# A nanobody against a cupin barrel domain

Our target is a Cupin 2 conserved barrel domain-containing protein from the Patescibacteria group.

Target sequence: MEKLKFPWGELIIVSTTKELSVGMDIITPGSTPDEPGTYLKKGVAIYYVIDGKGLFQNKPIKRGDLIKIKAGQKMFLKNNSRKNLKILCVYLPPYDDANIGHKNQ

Starting nanobody, numbered sequentially like the target: DVQLQESGGGLVQAGGSLRLSCAASGSISGIRALGWWRQAPGKEREFVARISYHTGIKLADSVKGRFTISIDSAENTLALQMNRLKPEDTAVYYCFARRRGDYWGQGTQVTVSS

Every structure and binding effect here is inferred by computation, not observed.

## 1. G30N and I31T

Our calculations indicate that G30N with I31T, both in CDR1, strongly disfavors complex formation. In the starting nanobody, our first working design, G30 makes a backbone hydrogen bond with target T32, and I31 grazes target F6, P7 and W8. The candidate yields no reliable bound structure, so we cannot say which contacts fail.

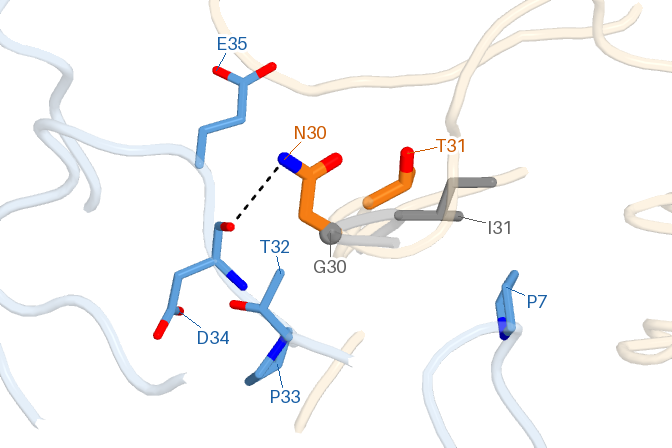
G30N and I31T near target P7 and T32 to E35, with old side chains gray, new ones orange and target residues blue. The close-ups each come from a single predicted structure, whose polar contacts are dashed; the discussion ignores those that don't recur across predictions.

## 2. I28T and H54F

For target binding, I28T with H54F presumably makes the nanobody superior to the working design. In CDR2, H54 hydrogen-bonds to target D25 and sits against L11, G23, C89, Y91 and Y95. Phenylalanine gives up that bond but also reaches target I13, S21 and V22, plausibly suiting this largely nonpolar pocket. Meanwhile, T28 in CDR1 loosens contact with target P7. We carry both mutations forward without knowing their separate effects.

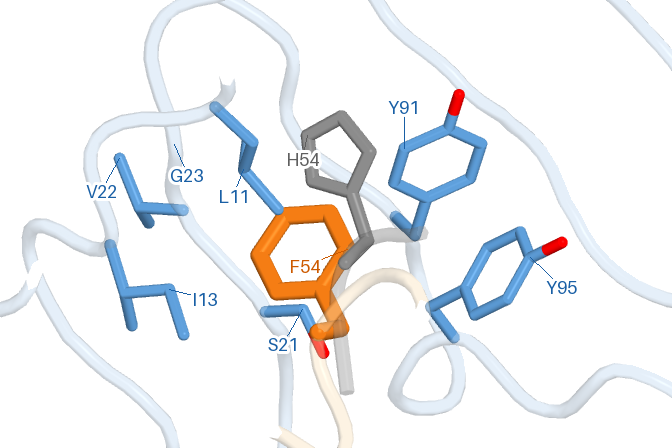
H54F among target L11, I13, S21, V22, G23, Y91 and Y95.

## 3. L34M and F54N

Under L34M and F54N, predicted binding is worse. Methionine in CDR1 rests on target P7, just as leucine does. Asparagine, however, leaves the pocket for target Y95, D96 and D97, bonding to the D97 backbone. That bond may be poor compensation for the buried ring. We keep the working design.

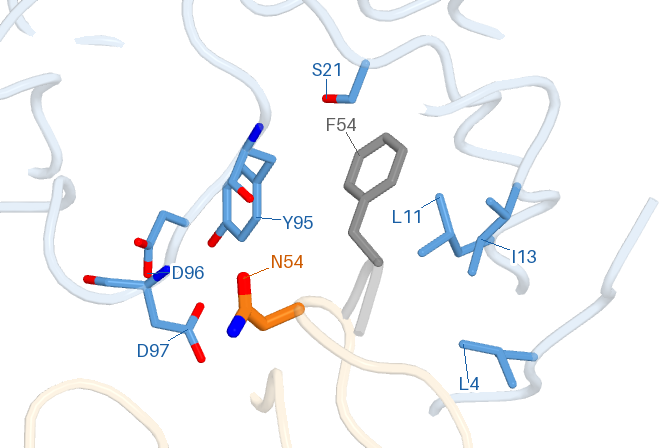
F54N with target L11, I13 and Y95 to D97.

## 4. I51F and R98S

We calculate that I51F with R98S heavily disfavors the complex. In CDR2, the larger F51 keeps target L4 and F6 and adds K5. In CDR3, serine loses arginine's faint contact with target D97. Crowding or the lost positive charge could matter, but the contacts don't explain so large a drop.

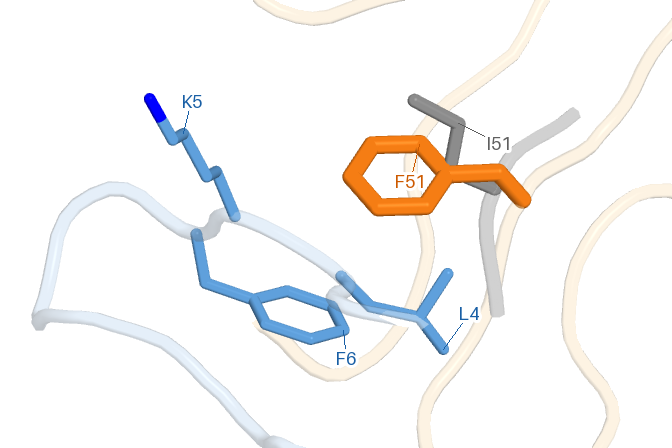
I51F beside target L4, K5 and F6.

## 5. S29N and I57K

S29N with I57K presumably leaves binding on par with the working design. In CDR1, S29 only brushes the target, whereas asparagine lies against target S31 and T32 and bonds to the T32 backbone. CDR2 position 57 skims target E2 and L4 with either side chain. The extra bond brings no evident net gain, so we adopt neither mutation.

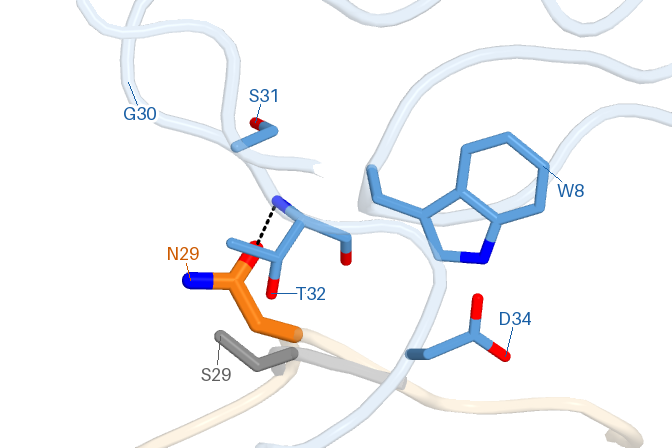
S29N near target S31, T32 and D34.

## 6. G30Y and Y53F

With G30Y and Y53F, modelled binding is far worse. Y53, in CDR2, nestles among target F6, W8, L11 and Y95 and hydrogen-bonds to D25. Phenylalanine lacks the hydroxyl for that bond, while tyrosine adds bulk where the nanobody's G30 meets target T32. Either could hurt, and no dependable pose emerges to separate them.

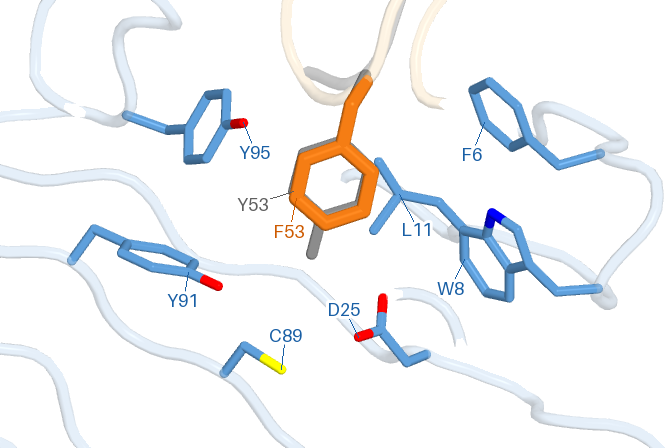
Y53F among target F6, W8, L11, D25 and Y95.

## 7. G30M and R99K

The calculations suggest that G30M with R99K disfavors complex formation. M30 shifts the backbone bond from target T32 to P33 and touches D34, E35 and H102. In CDR3, K99 keeps the salt bridge to target E35 but loses arginine's packing there. Methionine's added contacts may come at the price of a displaced loop.

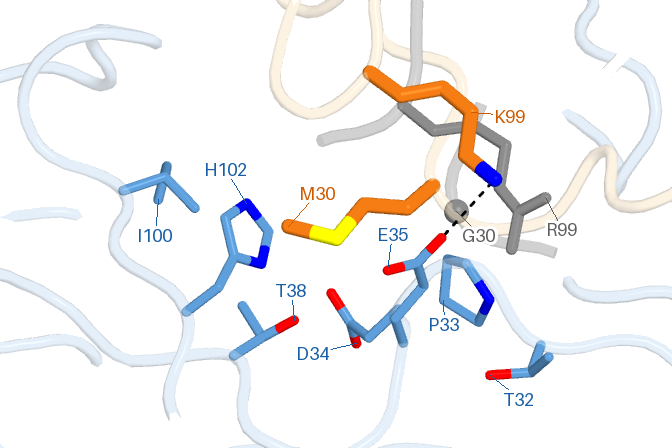
G30M and R99K near target T32 to E35 and H102.

## 8. S29N and F54H

As a binder, the candidate with S29N and F54H is presumably level with the working design. N29 again bonds to the backbone of target T32. Histidine regains target D25 but loses I13, S21 and V22. So in this setting histidine remains competitive, perhaps trading packing for a polar bond, though N29 could be compensating. The working design stays.

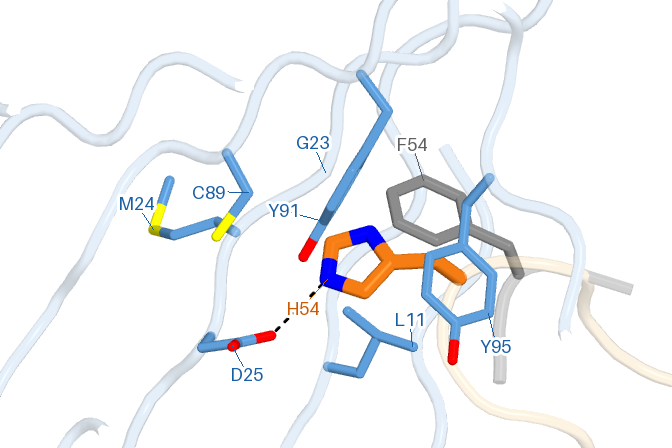
F54H among target L11, G23, D25, C89, Y91 and Y95.

## 9. S29W and G56A

Under S29W and G56A, expected binding is much worse. Tryptophan leans on target T32 and K78 and bonds to the backbone of the target's G30. In CDR2, A56 still grazes target E2 but no longer L4. The contacts don't account for the loss; the bulky ring or the removal of a flexible glycine might strain a loop.

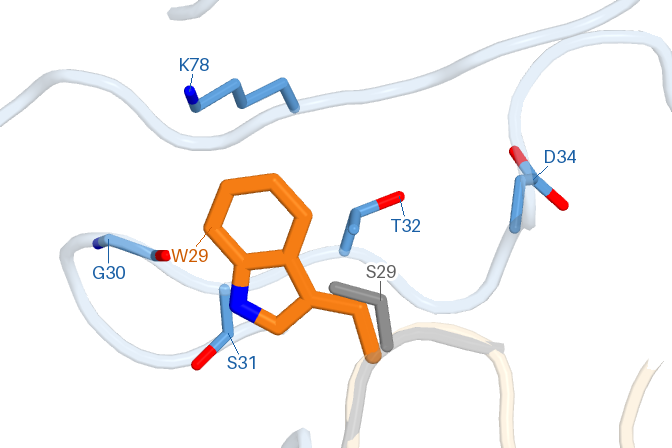
S29W near target G30, T32 and K78.

## 10. G30Y and F54Q

Our calculations have G30Y with F54Q strongly disfavoring the complex. Y30 lies on target T32, D34 and E35 without glycine's backbone bond, and neighboring I31 loses its backbone bond to target W8. Q54 bonds to target D25 and the G23 backbone but abandons much of the pocket, including L11 and I13. The new polar bonds apparently cannot offset these losses.

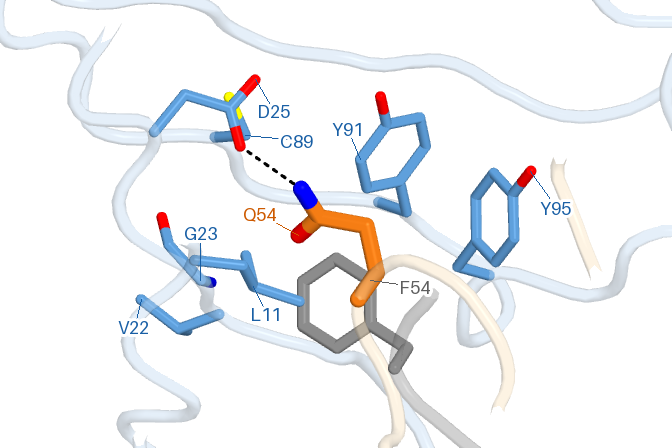
F54Q among target L11, G23, D25, Y91 and Y95.

## 11. I31L and Y53V

I31L with Y53V presumably makes the nanobody a far inferior binder. In the working design, I31 sits on target P7 and bonds through its backbone to W8. Leucine changes its branching, while valine removes both the ring of Y53 and its hydroxyl partner for target D25. We get no trustworthy pose, so any blame is tentative.

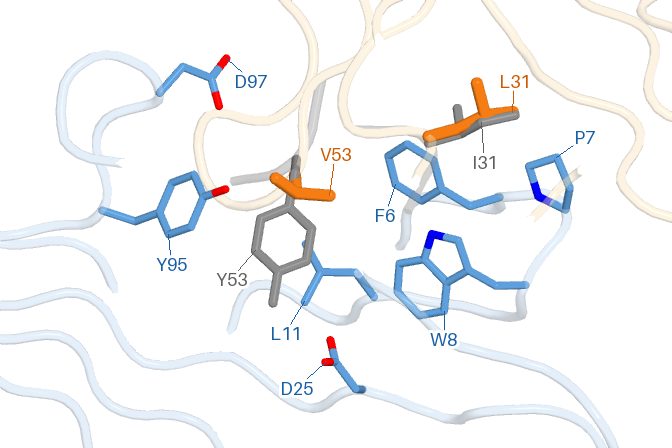
Y53V and I31L near target F6, P7, W8, D25 and Y95.

## 12. S29D and R32K

Under S29D and R32K, predicted binding is better. D29 settles on target T32 and bonds to its backbone. Also in CDR1, position 32 changes partners: arginine pairs with target D97, whereas lysine forms a salt bridge with D34, rests on P33 and bonds to its backbone. Together they seem to fasten CDR1 along one target loop, and both enter the working design.

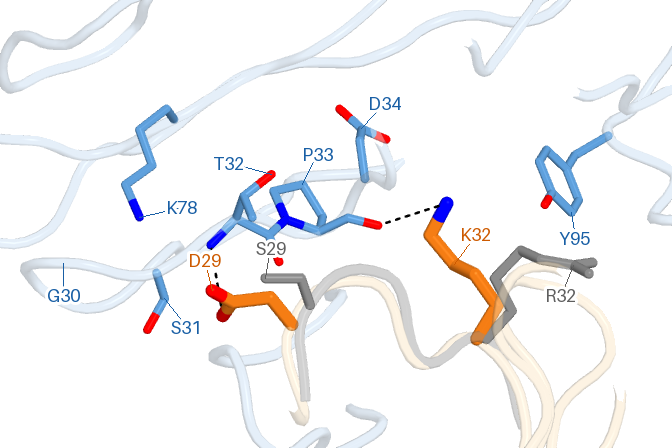
R32K and S29D along target T32, P33 and D34.

## 13. G30Q and R100Y

By our calculations, G30Q with R100Y disfavors complex formation. Q30 hydrogen-bonds to target T32 and spreads over P33 to E35. In CDR3, Y100 keeps target H102 but loses the bonds to E35 and N104, and neighboring R99 stops packing against E35. A looser CDR3 may outweigh whatever glutamine adds.

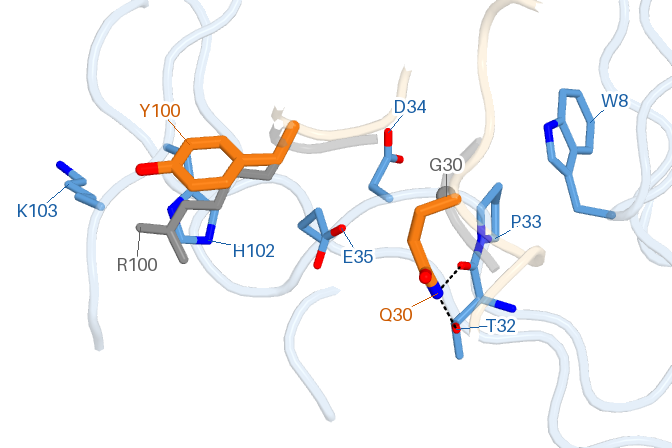
G30Q and R100Y near target T32 to E35 and H102.

## 14. G30Y and I31V

G30Y with I31V presumably leaves binding inferior to that of the working design. Both backbone bonds, to target T32 and W8, survive, and V31 still touches P7. But Y30 extends over target D34, E35 and P36, and the nanobody's R99 loses its salt bridge to E35. The ring may be crowding out a useful charge pair.

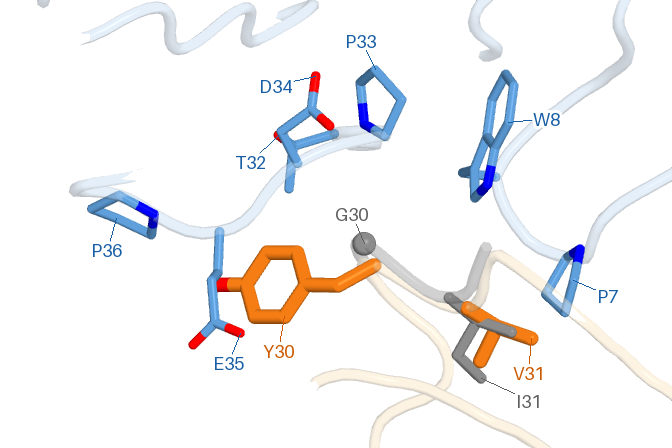
G30Y and I31V near target P7, W8, T32 and E35.

## 15. D29Q and S52Q

With D29Q and S52Q, modelled binding is better. Q29 keeps the bond to the target's T32 backbone and now packs against and bonds to S31. In CDR2, S52 only skims target L4 and F6, while Q52 hydrogen-bonds to D97. Longer, uncharged polar side chains plausibly suit these positions near acidic target loops. We carry both forward.

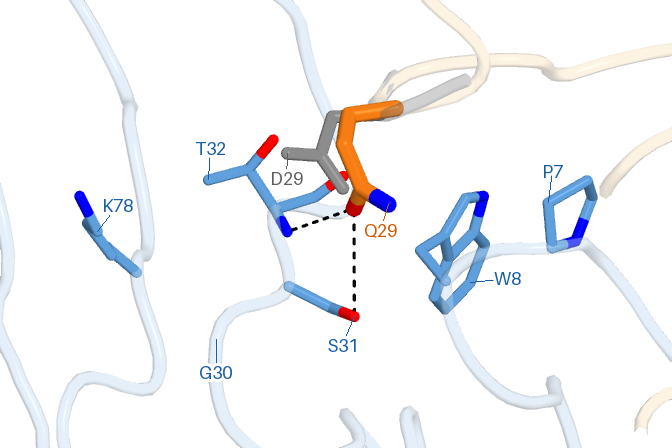
D29Q near target G30, S31 and T32.

## 16. K32R and F54H

Our calculations indicate that K32R with F54H strongly disfavors the complex. Arginine keeps its bonds to target P33 and D34 and adds Y95. Histidine bonds to target S21 rather than D25 and loses I13, G23 and C89, while the nanobody's R100 loses its backbone bond to target E35. Since histidine is tolerated in candidate 8, the cost may lie with arginine or the changed surroundings.

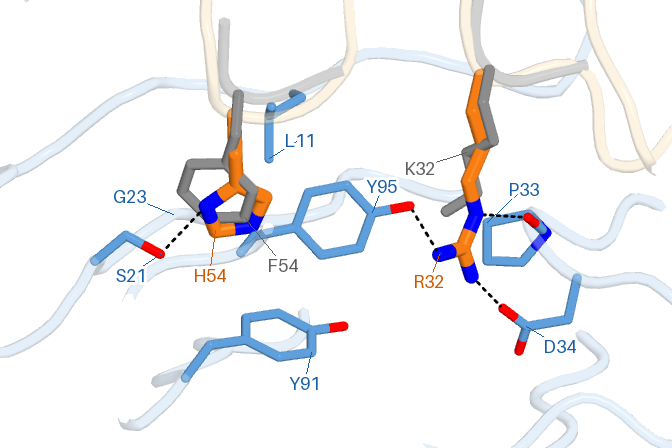
F54H and K32R near target L11, S21, P33, D34, Y91 and Y95.

## What the predictions favor

The best design is candidate 15, carrying I28T, S29Q, R32K, S52Q and H54F relative to the start. It has a confidently modelled interface and far better predicted binding than the starting nanobody.

Final sequence: DVQLQESGGGLVQAGGSLRLSCAASGSTQGIKALGWWRQAPGKEREFVARIQYFTGIKLADSVKGRFTISIDSAENTLALQMNRLKPEDTAVYYCFARRRGDYWGQGTQVTVSS

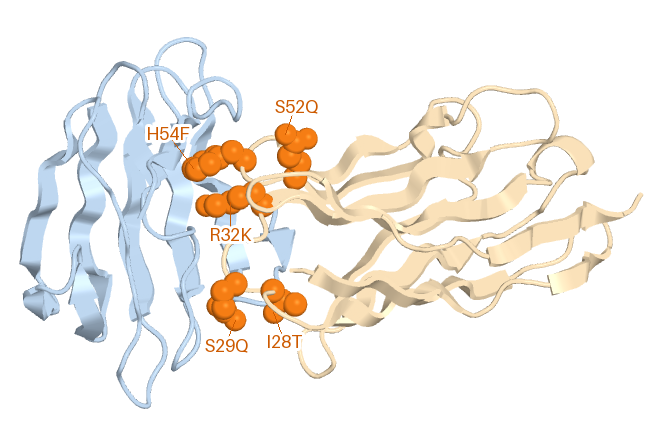
The final complex, with the target pale blue, the nanobody pale orange and side chains that differ from the start as orange spheres.

In CDR2, the predictions favor two rings: Y53, with its hydroxyl on target D25, and F54, filling the pocket around target L11, I13 and Y91. Histidine at 54 gives mixed results, and candidates with amides there lose. Alongside, I51 covers target L4 and F6, and Q52 reaches D97.

In CDR1, they favor polar Q29 at target S31 and T32, G30 and I31 with their backbone bonds to target T32 and W8, and K32 against target D34. In CDR3, they favor keeping R98, R99 and R100 facing target D97, E35 and H102.

Mutations always come in pairs here, so each preference is an inference. Still, the predictions argue against replacing the nanobody's G30, since every such candidate loses, even with added contacts. They also discourage stripping Y53 of its ring or hydroxyl, placing bulky aromatics at 29 or 51, and giving up the CDR3 arginines.